Interviewer: What surface does the binder cover on this cystatin domain-containing protein from Clupeoidei?

Designer: Mainly strands and a connecting loop, where hydrophobic side chains lie among charged ones. Every structure and binding outcome here is a computed prediction, not an assay result.

Interviewer: The target sequence is MAKFWGALFIYLTSALFTSYGAQVDQGLADKAANFAMSVYNHNSKEEFLYKLLSFDFKKIQVIAGTEYIINAKIELTNCQKSNYDEPEECSSSNTRNNLKRQQCHFVVVVLAGERKGLLQSICREHH

The starting antibody Fv, numbered sequentially along each chain, is VH: EVKLQESGPSLVKPSQTLSLTCSVTGDSIANDYWSWIRQFPGNRLEYMGFVFVGDLTNYNPSLKSRISITRDTSKNQYYLDLNSVTTEDTAVYYCANLKKDYWGQGTTVTVSS VL: DIELTQSPATLSVTPGNSVSISCRASQSVIDDNGENQLFWYQQKSHESPRLLIKYASTLESGIPSRFSGSGSGTDFTLSINSVETEDLAVYFCQQSYGDAATFGGGTKLEIK

Modelled complex:
Amino acid sequence: MAKFWGALFIYLTSALFTSYGAQVDQGLADKAANFAMSVYNHNSKEEFLYKLLSFDFKKIQVIAGTEYIINAKIELTNCQKSNYDEPEECSSSNTRNNLKRQQCHFVVVVLAGERKGLLQSICREHH
Amino acid sequence: EVKLQESGPSLVKPSQTLSLTCSVTGDSIANDYWSWIRQFPGNRLEYMGFVFVGDLTNYNPSLKSRISITRDTSKNQYYLDLNSVTTEDTAVYYCANLKKDYWGQGTTVTVSS
Amino acid sequence: DIELTQSPATLSVTPGNSVSISCRASQSVIDDNGENQLFWYQQKSHESPRLLIKYASTLESGIPSRFSGSGSGTDFTLSINSVETEDLAVYFCQQSYGDAATFGGGTKLEIK
């Protein structure tokens, strides 16, 4: 009886800490990916905004911070950069013959105080 | 092939600002971490801080209000300013990129009246 | 922040023998990926430091295989198998986990 309760307690507390930690990591990675998208859109020569469709990430420790290695799929929208729309609320661009999608590799450094820098931004056409 | 070279005064008076330049050749400073590290008499090494992309910085808390690290990507140089120096700031000062193991030769700075 | 304590402060060895240098961190330097943010440097007289070992155990390119690193968390060891006369130097551990990088106090290796 006590052996079962002890094992159950250890299992439940471990699962709660693992779920909480994974949720925090995802939230920080979302902020890093959105930062990369804001810089990408600012520097893009397109008249319209790209939106983030999906991404995966890896973390690397650096002095006083974290590097997020992000592999993202992004898509050109029908929202103009001059209108300062939120890209996530935009529809796909309806051009005469296709969606414009790219696969991007971003490296974002996040230091204390949510200070961010984009170290690498390499995008290529999605086939 | 990558060279880092420190330059600046070898003698600074107490209460003045110590200003050093690191000149980098063979690689661009634009998208990396660029540090200052000093070595006291008796070999103790101290990380001072870095500057990186977007002119963002990280400073050793022990130096927090006295230190400024800046860069000029057009000259491929970065700089150390250490305010209000005392004799305890006497050291060899290195510029470095710890991630890539780039180090300058070091420059000796003596703080003395 | 994270203190690194090296021992011994000085080590004397006959060429061909092996030595070990200890580094103890005041707190764990393992990151969220399980990687130790612990590095070993060699500094010869009148030279800048040179990286030997990264992430506690990964030999830096161009470093002789007689150098190796081991340990995890708070306790780390640099080993030099079959010491050569050119290994005369001071050896430092360094951590990059904390809010600032820190270095150990150094271990001077002397050749008998």

Is predicted binding worse or better with VH Y33L?

Designer: Much worse. In the starting design, our baseline, this CDR-H1 tyrosine hydrogen-bonds to target E67 and rests against V109 and L119. Leucine has neither ring nor hydroxyl, which may be why the variant has no reliable pose.

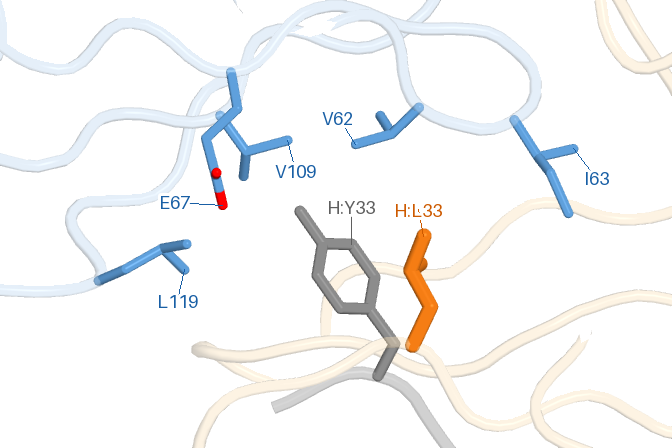
VH Y33L near target E67, V109 and L119, with the old side chain gray, the new one orange and target residues blue. Only one of the repeated predictions is pictured each time, with dashes for its possible hydrogen bonds; the text goes by what most predictions agree on, which may be fewer bonds.

Interviewer: Tell me if VL D32P+N33P+D99E compromises predicted binding.

Designer: Yes, severely, and the model cannot place the variant with confidence. In CDR-L1, D32 forms a salt bridge with target K59 and N33 hydrogen-bonds to its backbone, while D99 in CDR-L3 only grazes I63 and A64. Prolines lack those polar groups and may distort the loop, but no mutation is isolated.

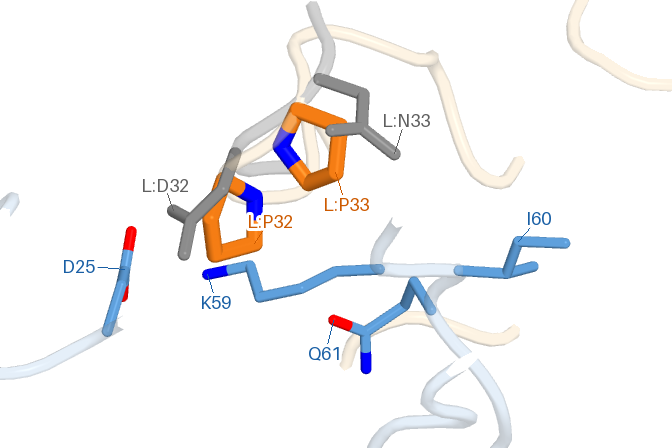
VL D32P and N33P near target K59, I60 and Q61, with the variant laid onto the earlier pose.

Interviewer: Tell me whether VH Y33D affects how the binder is predicted to bind.

Designer: It seems to: binding weakens. Aspartate makes no lasting contact in place of the tyrosine's, and the salt bridge from VH K99 to target E67 disappears too. A short acid probably suits neither that glutamate nor its hydrophobic neighbours.

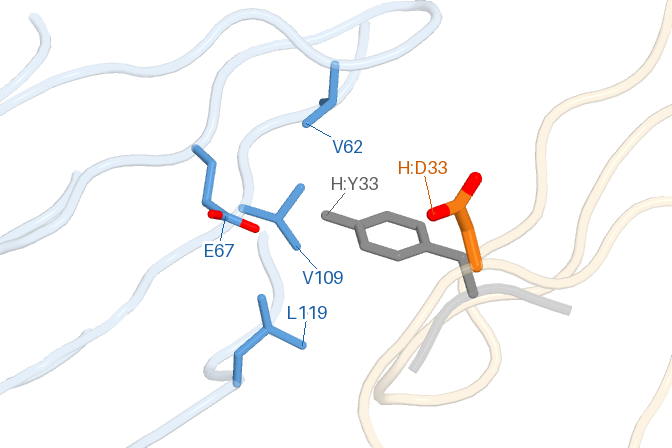
VH Y33D near target E67, V109 and L119.

Interviewer: Is the VH Y33R variant expected to bind less or more avidly than the baseline?

Designer: Far less avidly, with no dependable pose. Arginine could in principle pair with target E67, yet it fails like the other replacements. I infer that tyrosine's shape, a flat ring with a polar tip, matters here. The baseline is still the starting design.

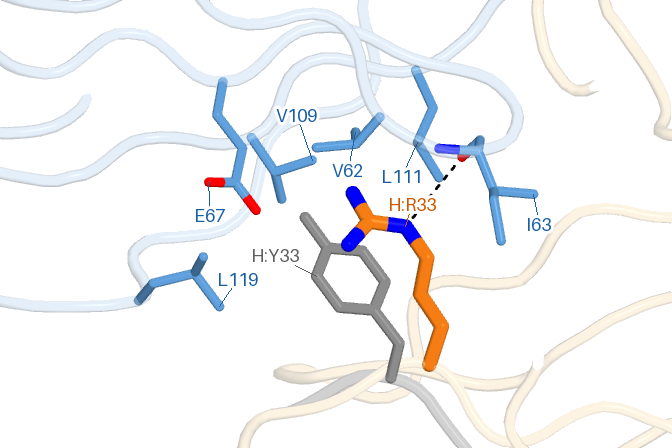
VH Y33R near target E67, V109, L111 and L119.

Interviewer: Does the VL Q37M variant bind more tightly in the model?

Designer: No; predicted binding is weaker. Both side chains at this CDR-L1 position lean on target Q61, while VH V53 loses its contact with G117. That distant change doesn't clearly explain the drop, and we keep glutamine.

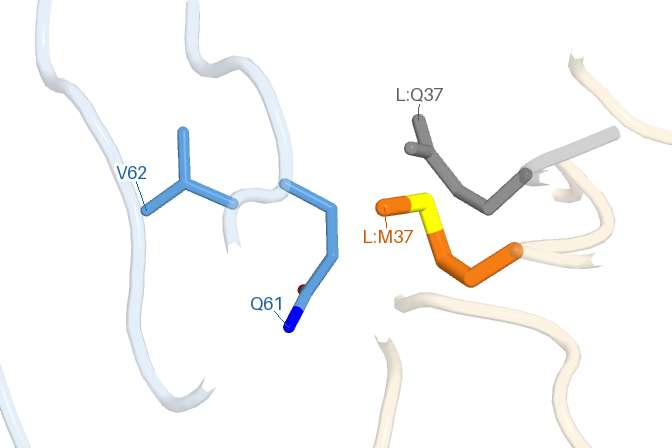
VL Q37M beside target Q61 and V62.

Interviewer: Is computed binding worse or better with VH F52A?

Designer: Much better. The CDR-H2 phenylalanine lies against target V109 and L119, whereas alanine has no steady partner. However, neighbouring VH V53 now packs against L118, so removing the ring may let the loop settle closer to that strand. This becomes the baseline.

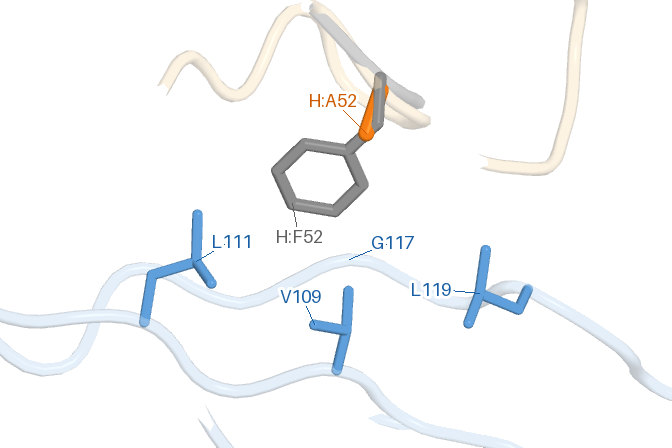
VH F52A near target V109, L111, G117 and L119.

Interviewer: Tell me if VH N31A + VL G98Y+A101I compromises predicted binding.

Designer: Yes, badly, so the baseline stays. VH position 31 gives up a faint touch on target L118 and L119. In CDR-L3, Y98 keeps the backbone hydrogen bond to A64, adds one to G65 and contacts Q61, while I101 meets I63 as alanine does. But VH Y47 loses its packing on I63, and VL Y97 on Q61. Crowding is plausible, though I can't single out a mutation.

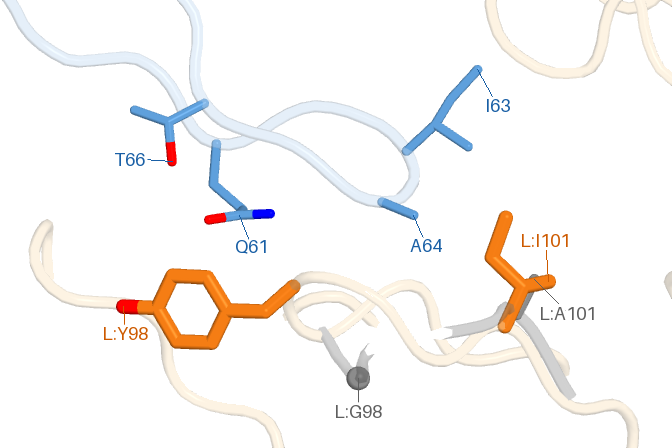
VL G98Y and A101I near target Q61, I63 and A64, with the old binder laid onto the new pose.

Interviewer: Does VH G54N affect predicted binding?

Designer: It seems to: binding improves. The CDR-H2 glycine has no stable contact, whereas asparagine hydrogen-bonds to the backbone of target K116. VH N31 also settles against L119. The amide probably helps anchor the loop, and we carry it forward.

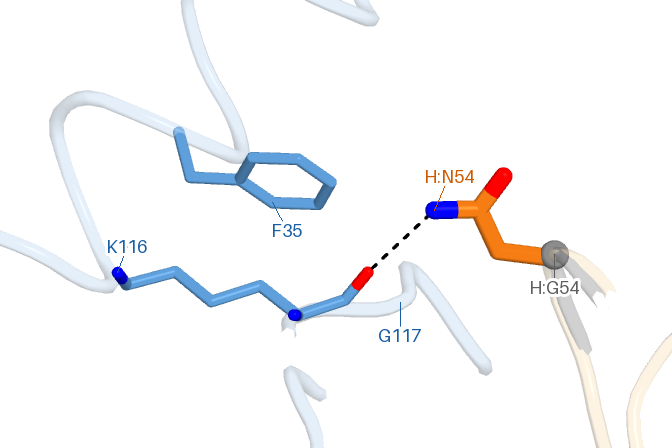
VH G54N near target F35, K116 and G117.

Interviewer: Is the VL Y97I variant expected to bind less or more avidly?

Designer: About equally avidly. Either side chain packs against target Q61, suggesting that this CDR-L3 contact needs no aromatic ring. The baseline keeps tyrosine.

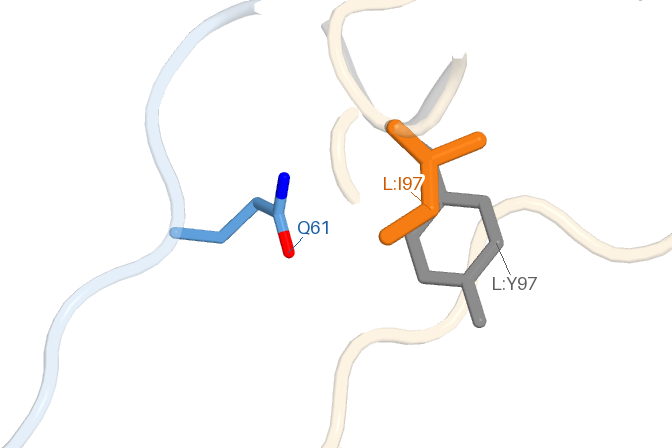
VL Y97I beside target Q61.

Interviewer: Is VH N31S + VL N33D+S96Y predicted to bind more tightly than the baseline?

Designer: No; binding is far weaker. VH S31 trades packing on target L119 for a hydrogen bond to its backbone, and VL Y96 presses on I63, which serine only brushes. But VL D33 loses the hydrogen bond to the K59 backbone, perhaps because aspartate cannot donate one. VL D32 also stops packing on K59, and VH N58 on A64. The mutations' shares are unknown, and none is kept.

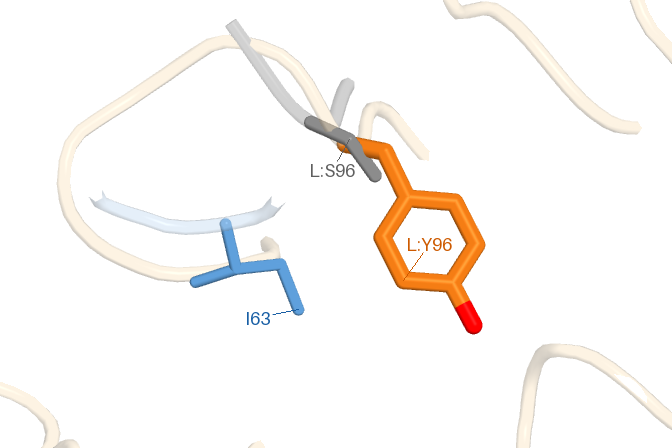
VL S96Y beside target I63.

Interviewer: Is modelled binding worse or better with VH D32I + VL D32N+D99I?

Designer: Better, and all three enter the baseline. VH I32 packs against target Q120 and VL I99 against I63, where the aspartates hardly reach the target. VL N32 gives up the K59 salt bridge, but sheds a like charge near D25, hydrogen-bonds to the backbone of K59 and Q61, and packs on I60 and Q61.

The pose shifts as well. VH N31 and Y33 pair backbone to backbone with target S121 and L119, and VH F50 meets L119, while Y33 leaves E67 and V109. The strand-like pairing may outweigh those losses, but the credit belongs to the set.

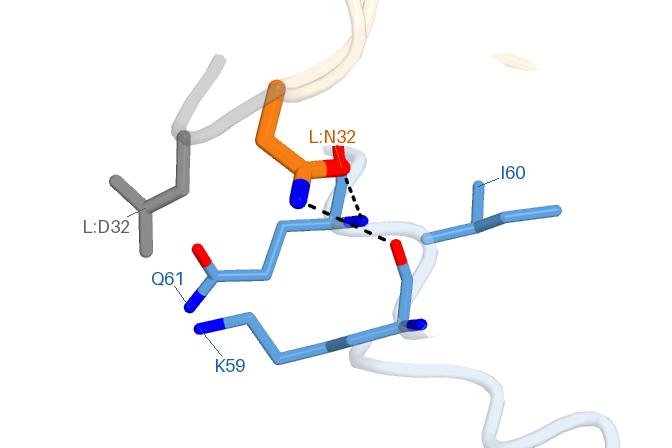
VL D32N near target K59, I60 and Q61.

Interviewer: Tell me if VH L56D+T57I + VL I99R compromises predicted binding.

Designer: Yes, heavily, so we keep none. VH D56 swaps packing on target R115 and G117 for a salt bridge to R115. VH I57 gains packing there and on L111 and K116, but loses threonine's backbone hydrogen bond to R115. VL R99 abandons I63 and brings positive charge near R115. Elsewhere, VH N54 and N58 lose packing, and VL E35 its salt bridge to K58. Repulsion may contribute, though it isn't isolated.

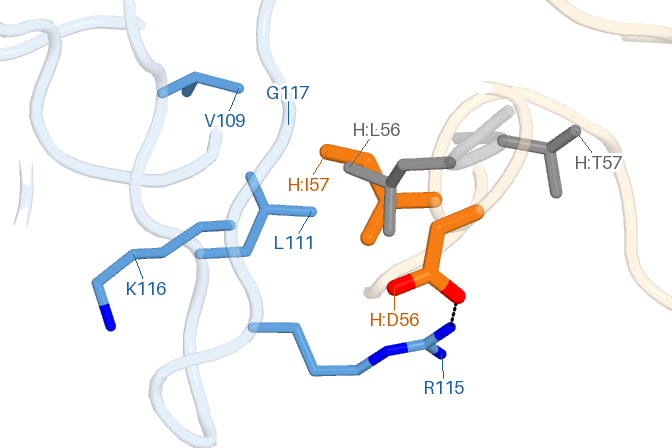
VH L56D and T57I near target L111, R115, K116 and G117.

Interviewer: Does VH V53A affect computed binding?

Designer: It seems to: binding weakens sharply. Valine packs on target L118 and pairs with its backbone. Alanine instead touches G117 and L119, and the pose moves. VH Y33 returns to E67 and V109, but the backbone pairing with L119 and S121 goes, as does the contact of VH I32 with Q120. Valine's branched, strand-favoring side chain probably holds that alignment, and it stays.

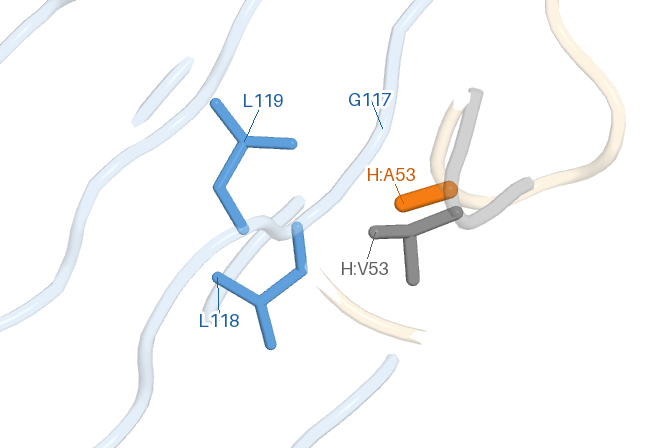
VH V53A near target G117, L118 and L119, with the old binder laid onto the new pose.

Interviewer: Is the VH K99R variant expected to bind less or more avidly?

Designer: About equally avidly. Either positive side chain in CDR-H3 forms the salt bridge with target E67. VH L56 gains a contact with K116 to no evident benefit, and lysine remains.

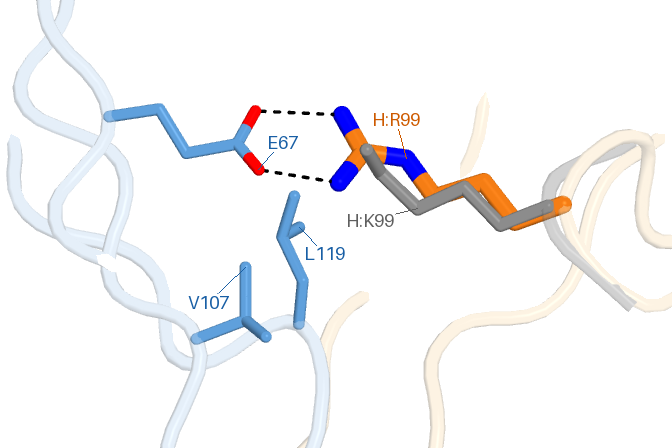
VH K99R near target E67, V107 and L119.

Interviewer: Is VH F50T+V53S + VL I99P predicted to bind more tightly?

Designer: No; binding is far weaker, and no trustworthy pose emerges. The original side chains cover target L119, L118 and I63, respectively. Losing that hydrophobic bulk is a likely cause, consistent with V53A, though the effects can't be separated.

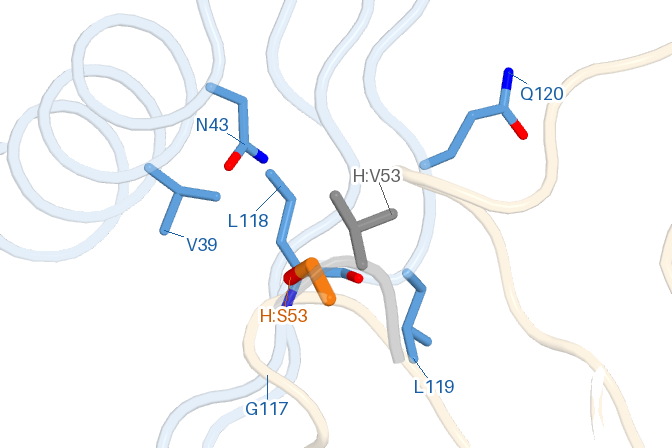
VH V53S near target G117, L118 and L119, with the variant laid onto the earlier pose.

Interviewer: Which design comes out best overall?

Designer: The one carrying VH D32I+F52A+G54N and VL D32N+D99I. It is predicted to bind far better than the start, with a confidently modelled interface.

Its sequence is VH: EVKLQESGPSLVKPSQTLSLTCSVTGDSIANIYWSWIRQFPGNRLEYMGFVAVNDLTNYNPSLKSRISITRDTSKNQYYLDLNSVTTEDTAVYYCANLKKDYWGQGTTVTVSS VL: DIELTQSPATLSVTPGNSVSISCRASQSVIDNNGENQLFWYQQKSHESPRLLIKYASTLESGIPSRFSGSGSGTDFTLSINSVETEDLAVYFCQQSYGIAATFGGGTKLEIK

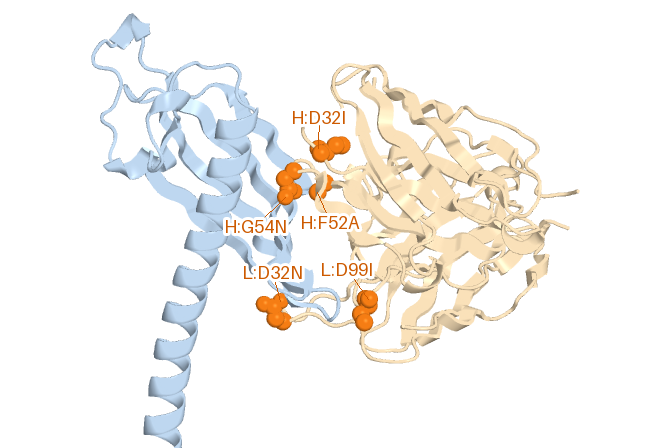
The whole final complex, with the target pale blue, the binder pale orange and side chains that differ from the start as orange spheres.

Interviewer: What does this target want from a binder?

Designer: The predictions favor backbone pairing along target L118 to S121, supported by tyrosine at VH 33, a small residue at VH 52 and valine at VH 53. Asparagine at VH 54 bonds to the backbone of K116 and L118 and reaches helical F35 and V39. Target E67 takes lysine or arginine at VH 99.

On evidence from combined mutations, they also favor hydrophobic side chains at VH 32, VH 50 and VL 99, against Q120, L119 and I63, and amides at VL 32 and 33 along the K59 to Q61 backbone.

Avoid replacing VH Y33, shrinking VH V53 or putting methionine at VL 37. Be wary of prolines in the VL loops, extra bulk around target I63 and positive charge near R115.